Nanobody variants against a RidA family protein

The target was a RidA family protein from the Terrabacteria group: MAGGTRRFRDGRGWEKKAGYSRAIRRGSRIHVSGTTAADDSADTYAQAVQALEQALAAVTELGGTKQDVVRTRIMLAPDADWEAAARAHVQLLGSVAPANTMVYVGGLIGDGYLVEVEVEAEVESS

The starting nanobody, numbered sequentially along its chain, was: QLQLVESGGGLVQAGGSLRLSCTASGSVIYMGWFRQGPGKEREFVASIFWREGDTYYADSVKGRFTISRDNAKNTLYLQMNSLKSEDTAVYYCAAYSKSSEGLFSYHWGKGTRVTVSS

Backbone model:
């Protein structure tokens, strides 16, 4: 990792096109960009699981663990089922219980996406 | 180019058991199972993070299904016990993997059909 900053990119191609990283780590802090499901035809629950799992994978690839997650933000398309997204969050991160924001937004970029998540983690020294 | 090869689907009576398998052609970060029943949207069933071993289950299958992995064979399993008619679906293996260039991508299998008869 060059210059003390580590970056993580996924296979979607948007990082170069829009000038961002899937995730970035500076020191102890990891920030995961907005992440949508791989399957834009799945129901809200499955999309939320996929989005959160991809975000957690980015955390682990940058040297964190799911226990290091301190903040989740879940943005929902207007027709999404917020209770299903909440169930996914409990399933994957309930044992961690991070600070959470869940909101409906006017829309998500792309067709069929119901859920977009952001994740922040803080890696403690061991 | 991660490839996922599924097997184990079939016809089974209610109350019975079935085991699904999915072999991945390369390294994975996590794998899981999704399913799509007749007239329904695709839904999450279970997943496992490969290195850490953490497992997650949908509420509808907790206590009846067990997800597991065999690291040596790079193979995901789903043991399905106490099957009910509502478990009838096409079951899809899914994997999230990392390329040698550090890019991550999501992959789906072709699906394997499970039919639970009464």
């Amino acid at each position: 990792m060059a210059g003390g900053t580590r970056r993580f990119r996924d296979g979607r191609g948007w990082e170069k096109k829009a000038g961002y990283s899937r995730a970035i780590r500076r020191g102890s802090r990891i920030h995961v960009s907005g992440t949508t499901a791989a399957d834009d035809s799945a129901d809200t629950y499955a999309q939320a699981v996929q989005a959160l799992e991809q975000a957690l994978a980015a955390v682990t690839e940058l040297g964190g663990t799911k226990q290091d997650v301190v903040r989740t933000r879940i943005m929902l398309a207007p027709d999404a089922d917020w209770e299903a997204a909440a169930r996914a969050h409990v399933q994957l991160l309930g044992s961690v219980a991070p600070a959470n924001t869940m909101v409906y937004v006017g829309g998500l970029i792309g067709d069929g996406y119901l859920v977009e998540v952001e994740v922040e983690a803080e890696v403690e020294s061991s | 180019q991660l490839q996922l090869v599924e097997s184990g689907g079939g016809l089974v009576q209610a109350g019975g058991s079935l085991r699904l398998s999915c072999t991945a052609s390369g390294s994975v970060i996590y794998m899981g199972w999704f399913r799509q029943g007749p007239g329904k949207e695709r839904e999450f069933v279970a997943s496992i993070f490969w290195r850490e071993g953490d497992t997650y289950y949908a509420d509808s299958v907790k206590g009846r299904f067990t997800i597991s992995r065999d690291n040596a064979k790079n193979t995901l399993y789903l043991q399905m016990n106490s099957l009910k008619s509502e478990d009838t679906a096409v079951y899809y293996c899914a994997a999230y993997s990392k390329s040698s260039e550090g890019l991550f991508s999501y992959h789906w299998g072709k699906g394997t059909r499970v039919t639970v008869s009464s």

All structures and effects of sequence changes described here were computed, not measured.

1. The first variant changed the binder's isoleucine 29 to leucine and tyrosine 106 to glutamine. Ile29 had touched target Ala57, while Tyr106 lay against target Ala38, Gln50 and Gln54. The variant ranked far lower than the start, which remained the current lead. No reliable binding position emerged, perhaps because glutamine could not replace the ring's broad surface.

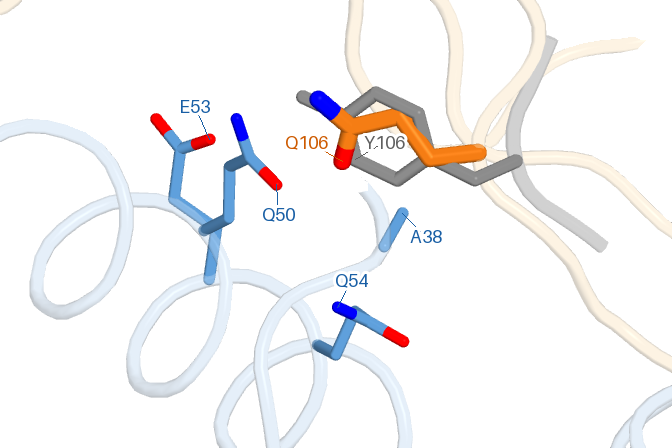
Tyrosine 106 to glutamine, overlaid on the earlier pose, with the old side chain gray, the new one orange and target Ala38, Gln50, Glu53 and Gln54 blue. Each close-up shows one of several predicted models, with close polar atoms joined by dashes; the text goes by what most predictions agree on, which may be fewer bonds.

2. Arginine 51 to tryptophan was paired with tyrosine 96 to arginine. Arg51 had only grazed target Thr60 and Glu61, whereas Tyr96 rested on the target's helical Gln54 and Ala57. Binding was predicted to weaken greatly. The new contacts were uncertain, but a flexible, charged arginine may be a poor cover for alanine's methyl group.

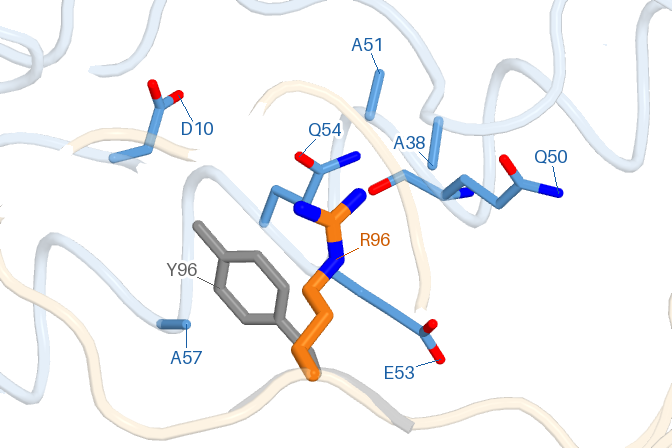
Tyrosine 96 to arginine, overlaid on the earlier pose, near target Gln50, Glu53, Gln54 and Ala57.

3. Next came glutamate 52 to serine and tyrosine 106 to serine. Glu52 had brushed target Thr60, and Tyr106 had covered target Ala38, Gln50 and Gln54. This variant ranked lower than the current lead. It could not be placed confidently, though serine was probably too short to span the tyrosine's patch.

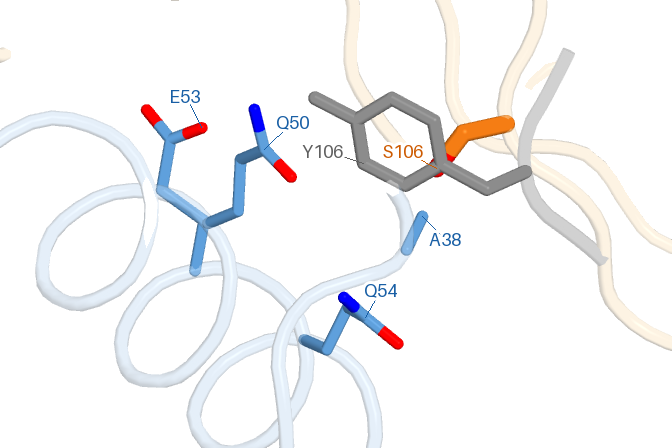
Tyrosine 106 to serine beside target Ala38, Gln50 and Gln54.

4. Tyrosine 96 to glutamine accompanied leucine 103 to tryptophan. Tyr96 had met target Gln54 and Ala57, and Leu103 had touched Gly11 in a target loop. The pair was expected to reduce affinity. With the pose unsettled, either the lost ring or the added bulk beside the loop could have been responsible.

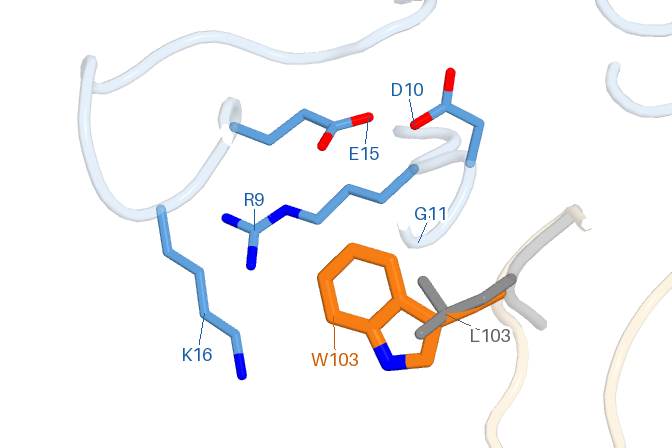
Leucine 103 to tryptophan near target Arg9, Asp10 and Gly11.

5. This variant combined phenylalanine 104 to arginine with tyrosine 106 to leucine. Phe104 had contacted target Phe8, Asp10 and Glu61, and Tyr106 target Ala38, Gln50 and Gln54. The modelled interface deteriorated sharply, leaving no dependable pose. Arginine might have paired with the nearby acids, but any such benefit was apparently outweighed.

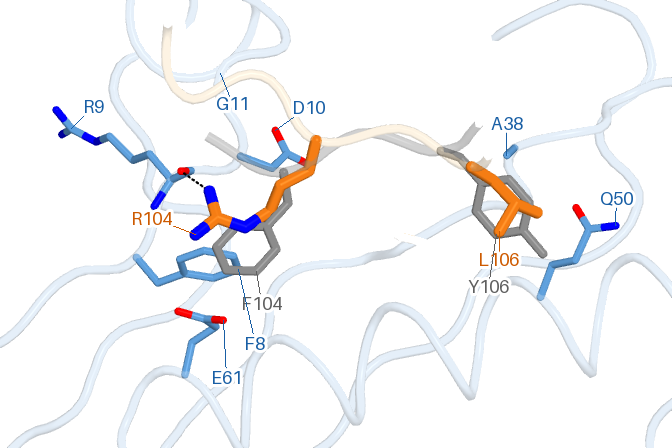
Phenylalanine 104 to arginine and tyrosine 106 to leucine, with target Phe8, Asp10, Ala38, Gln50 and Glu61.

6. Tyrosine 30 to phenylalanine came with serine 100 to glutamate. Tyr30 had leaned on target Glu53 and Ala57, while Ser100 had no steady partner. The variant ranked higher and became the current lead, carrying both changes forward. Phe30 kept those contacts and added target Gln54, suggesting that the ring fitted the helix better without its hydroxyl. Glu100 made no lasting contact, although its contribution could not be excluded.

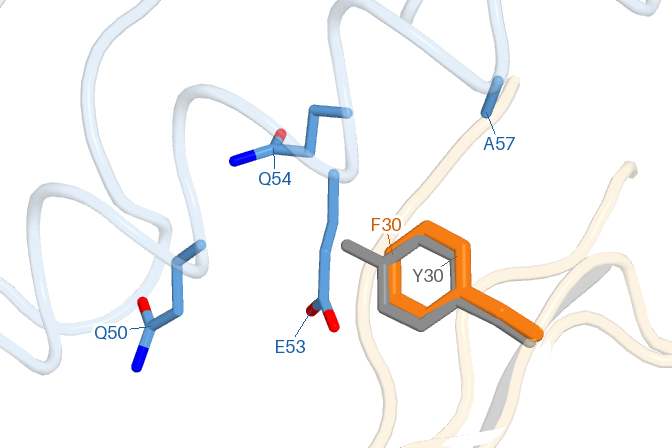
Tyrosine 30 to phenylalanine beside target Glu53, Gln54 and Ala57.

7. Phenylalanine 49 to tryptophan was combined with phenylalanine 104 to asparagine. In the current lead, Phe49 touched target Glu53 and Leu56, and Phe104 target Phe8 and Glu61. Binding was predicted to strengthen greatly, and both changes passed into the new lead. Trp49 kept the old contacts, reached target Ala57 and hydrogen-bonded to Glu53, while Asn104 retained only Phe8. Elsewhere, binder Arg42 gained target Ala42, binder Leu103 gained target Asp10, and binder Phe30 lost Ala57. Binder Glu41 also no longer held its charge close to target Asp43. Tryptophan's larger ring and NH donor offered a plausible explanation, though neither change was tested alone.

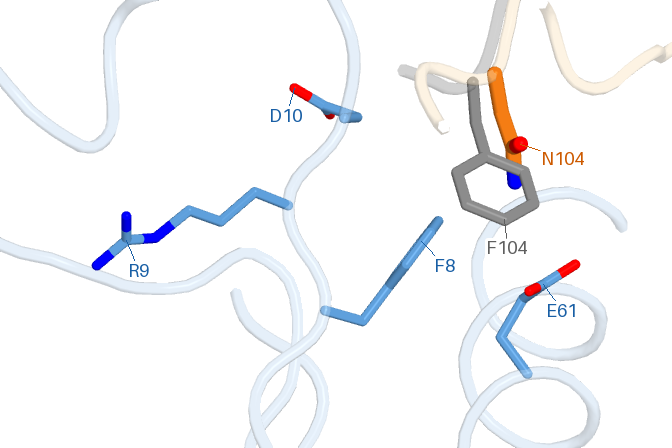
Phenylalanine 104 to asparagine near target Phe8, Asp10 and Glu61.

8. Tyrosine 56 to asparagine was joined by tyrosine 106 to phenylalanine. Tyr56 had hydrogen-bonded to target Lys66 and rested against Gln91 and Leu92, while Tyr106 covered target Ala38, Gln50 and Gln54. The variant ranked far below the current lead and lacked a trustworthy pose. Asparagine probably could not bridge Tyr56's partners, although the hydroxyl at 106 may also have mattered.

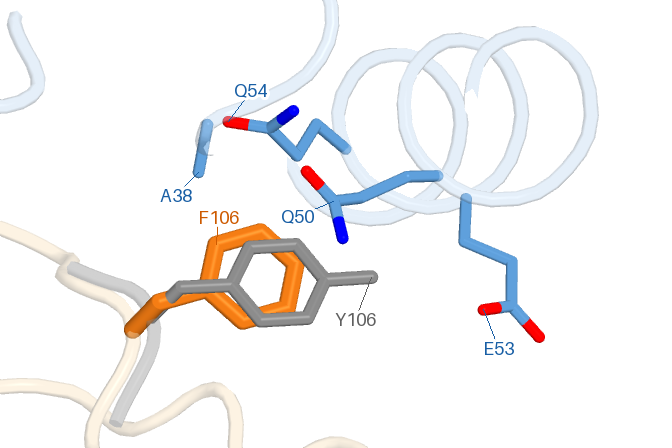
Tyrosine 106 to phenylalanine beside target Ala38, Gln50 and Gln54.

9. The changes here were phenylalanine 30 to isoleucine and tyrosine 56 to phenylalanine. Phe30 had touched target Glu53, and Tyr56 target Lys66, Gln91 and Leu92. A large loss of affinity was expected. The new arrangement was unclear, but phenylalanine lacks a hydroxyl to offer Lys66, and branched isoleucine may have fitted the helix less well than a flat ring.

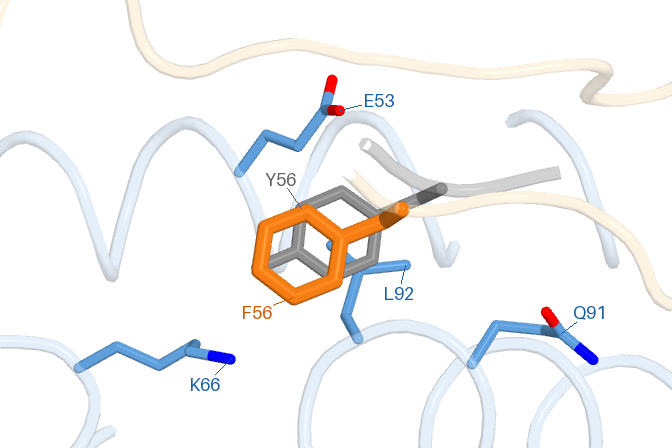
Tyrosine 56 to phenylalanine near target Lys66, Gln91 and Leu92.

10. Serine 47 to arginine was tried with leucine 103 to asparagine. Ser47 had hydrogen-bonded to target Glu53, and Leu103 had lain against target Asp10 and Gly11. The modelled interface deteriorated severely, and the binder's placement became doubtful. Despite its complementary charge, arginine may have been too large for the serine's space.

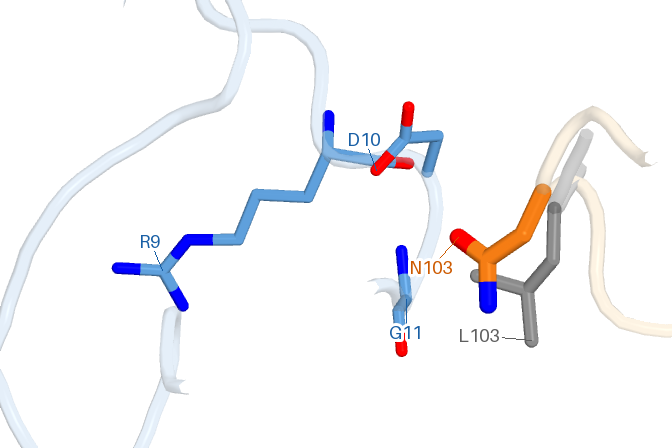
Leucine 103 to asparagine beside target Arg9, Asp10 and Gly11.

11. Tyrosine 56 to arginine accompanied asparagine 104 to valine. Tyr56 had engaged target Lys66, Gln91 and Leu92, and Asn104 target Phe8. This variant ranked far lower. Arg56 kept Leu92 but lost Gln91 and the hydrogen bond, bringing a positive charge close to Lys66. Val104 touched target Phe8 and Asp10 and formed backbone hydrogen bonds with Arg9 and Gly11. The damage at 56 probably outweighed these gains, and binder Glu41 again approached the like charge of target Asp43.

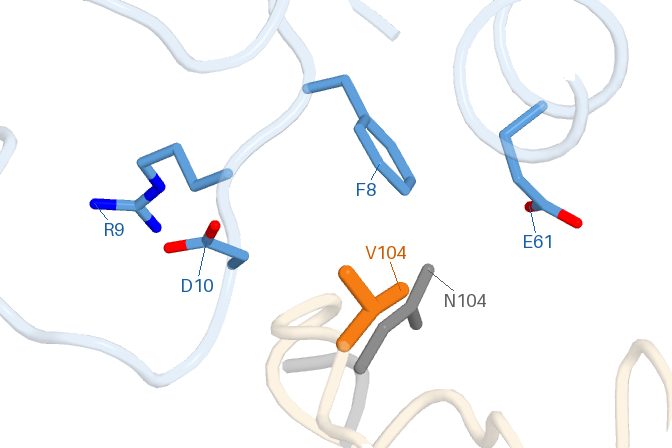
Asparagine 104 to valine near target Phe8, Arg9 and Asp10.

12. Aspartate 54 to isoleucine was paired with tyrosine 56 to glutamine. Asp54 had only skimmed target Lys66, whereas Tyr56 bonded to it and touched target Gln91 and Leu92. Predicted binding weakened markedly, with no clear pose. Glutamine can form hydrogen bonds, but presumably could not also supply the ring's packing.

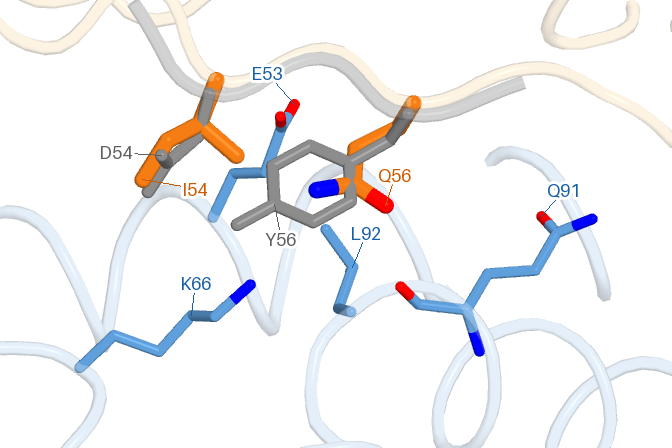
Aspartate 54 to isoleucine and tyrosine 56 to glutamine, with target Lys66, Gln91 and Leu92.

13. This variant changed tyrosine 96 to leucine and asparagine 104 to arginine. Tyr96 had contacted target Gln54 and Ala57, and Asn104 target Phe8. The changes were expected to reduce affinity greatly. No contacts could be assigned reliably, but hydrophobicity alone may not suffice at 96, or arginine may fit poorly at 104.

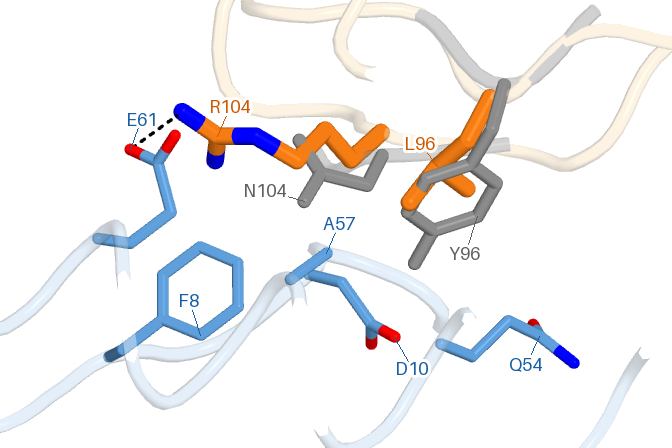
Tyrosine 96 to leucine and asparagine 104 to arginine, with target Phe8, Gln54 and Ala57.

14. Phenylalanine 30 to glutamine came with tyrosine 96 to alanine. The rings had shared one target helix, Phe30 at Glu53 and Tyr96 at Gln54 and Ala57. The variant ranked far lower and had no convincing placement. Removing both rings likely left much of that helical face uncovered.

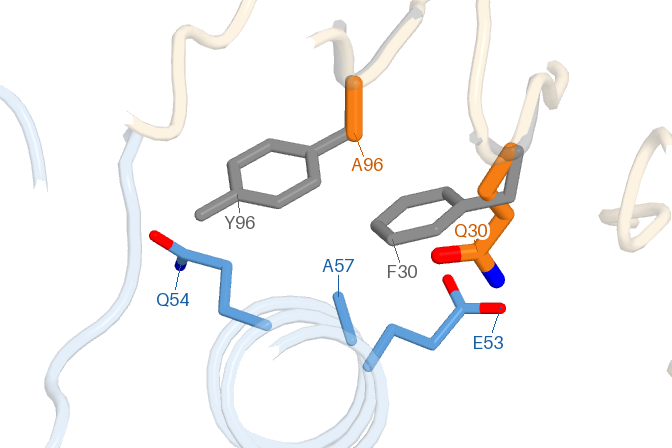
Phenylalanine 30 to glutamine and tyrosine 96 to alanine, overlaid on the earlier pose, with target Glu53, Gln54 and Ala57.

15. Isoleucine 29 to tryptophan was combined with phenylalanine 30 to asparagine. Ile29 had made only glancing contact with target Ala57 and Glu61, while Phe30 rested on target Glu53. The modelled interface deteriorated greatly. Its geometry was uncertain, leaving crowding at 29 and lost ring packing at 30 as possible causes.

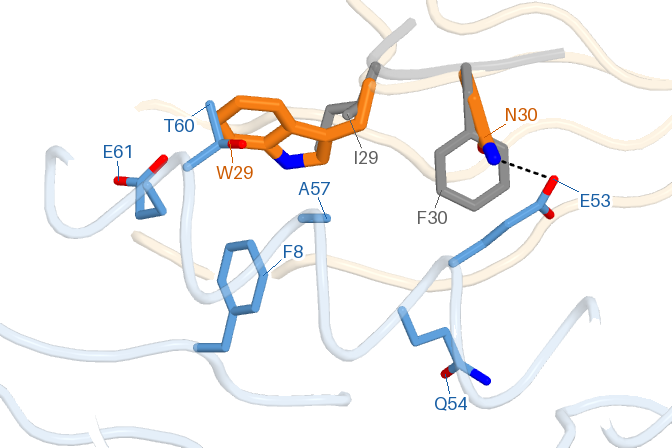
Isoleucine 29 to tryptophan and phenylalanine 30 to asparagine, with target Glu53, Ala57 and Glu61.

16. Leucine 103 to asparagine was tried with tyrosine 106 to leucine. Leu103 had touched target Asp10 and Gly11, and Tyr106 target Ala38, Gln50 and Gln54. Much weaker binding was predicted, and the pose was unresolved. Each change had appeared in another low-ranking pair, suggesting that one or both removed useful packing.

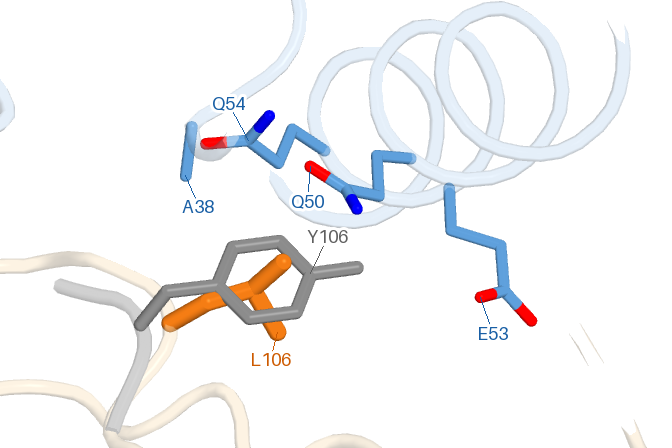
Tyrosine 106 to leucine beside target Ala38, Gln50 and Gln54.

17. Tyrosine 96 to histidine accompanied asparagine 104 to serine. Tyr96 had lain on target Gln54 and Ala57, and Asn104 on target Phe8. The variant ranked about level with the current lead, which was retained. His96 preserved both contacts, suggesting that another flat ring could serve there. Ser104 kept Phe8 and added a backbone hydrogen bond to target Arg9. Gains elsewhere, at target Ala57 and Glu61, may have balanced the loss of binder Leu103's loop contacts and of binder Tyr106's contact with target Gln50.

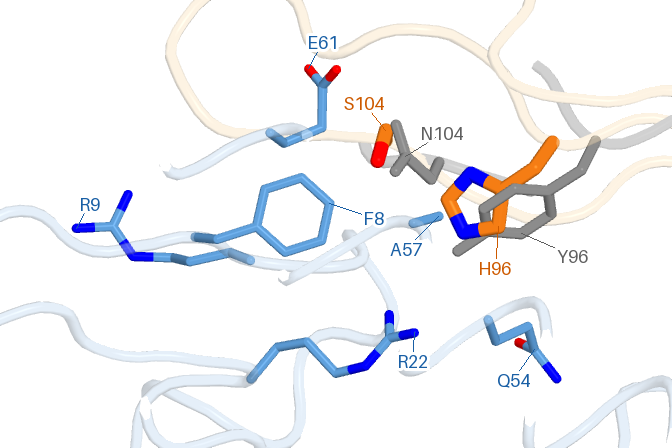
Tyrosine 96 to histidine and asparagine 104 to serine, with target Phe8, Arg9, Gln54 and Ala57.

The best design overall was variant 7, which carried tyrosine 30 to phenylalanine, phenylalanine 49 to tryptophan, serine 100 to glutamate and phenylalanine 104 to asparagine. It ranked far higher than the start, and its interface was predicted with moderate confidence.

Its sequence was: QLQLVESGGGLVQAGGSLRLSCTASGSVIFMGWFRQGPGKEREFVASIWWREGDTYYADSVKGRFTISRDNAKNTLYLQMNSLKSEDTAVYYCAAYSKSEEGLNSYHWGKGTRVTVSS

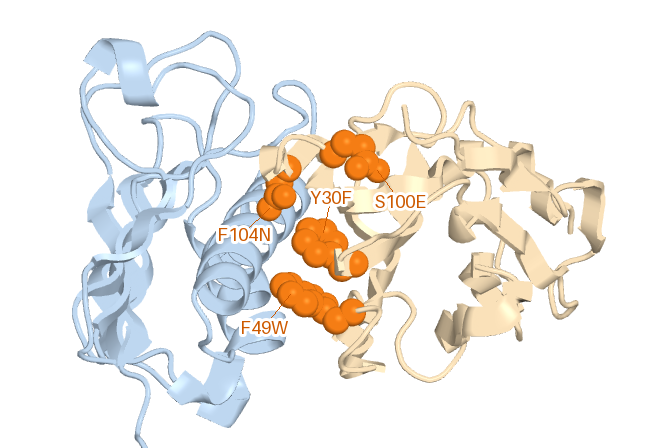
The whole final complex, with the target pale blue, the binder pale orange and side chains that differ from the start as orange spheres.

The predictions favored flat rings along the target helix bearing Gln50, Glu53, Gln54 and Ala57: phenylalanine at binder position 30, tryptophan at 49, tyrosine or histidine at 96, and tyrosine at 106. They also favored hydrogen bonds to target Glu53 from binder Ser47 and Trp49, and a tyrosine at 56 that could bond to target Lys66 while covering Gln91 and Leu92. Beside target Phe8 and the adjoining loop, the highest-ranking designs had leucine at 103 and a small polar residue at 104. Salt bridges from binder Arg42 to target Asp39 and from binder Lys98 to target Glu61 were present in the best design but were never varied.

Because changes always came in pairs, individual effects remained inferences. Within that limit, the predictions argued against replacing Tyr56, Leu103 or Tyr106, removing the ring at 30 or 96, and placing arginine at 47, 56, 96 or 104.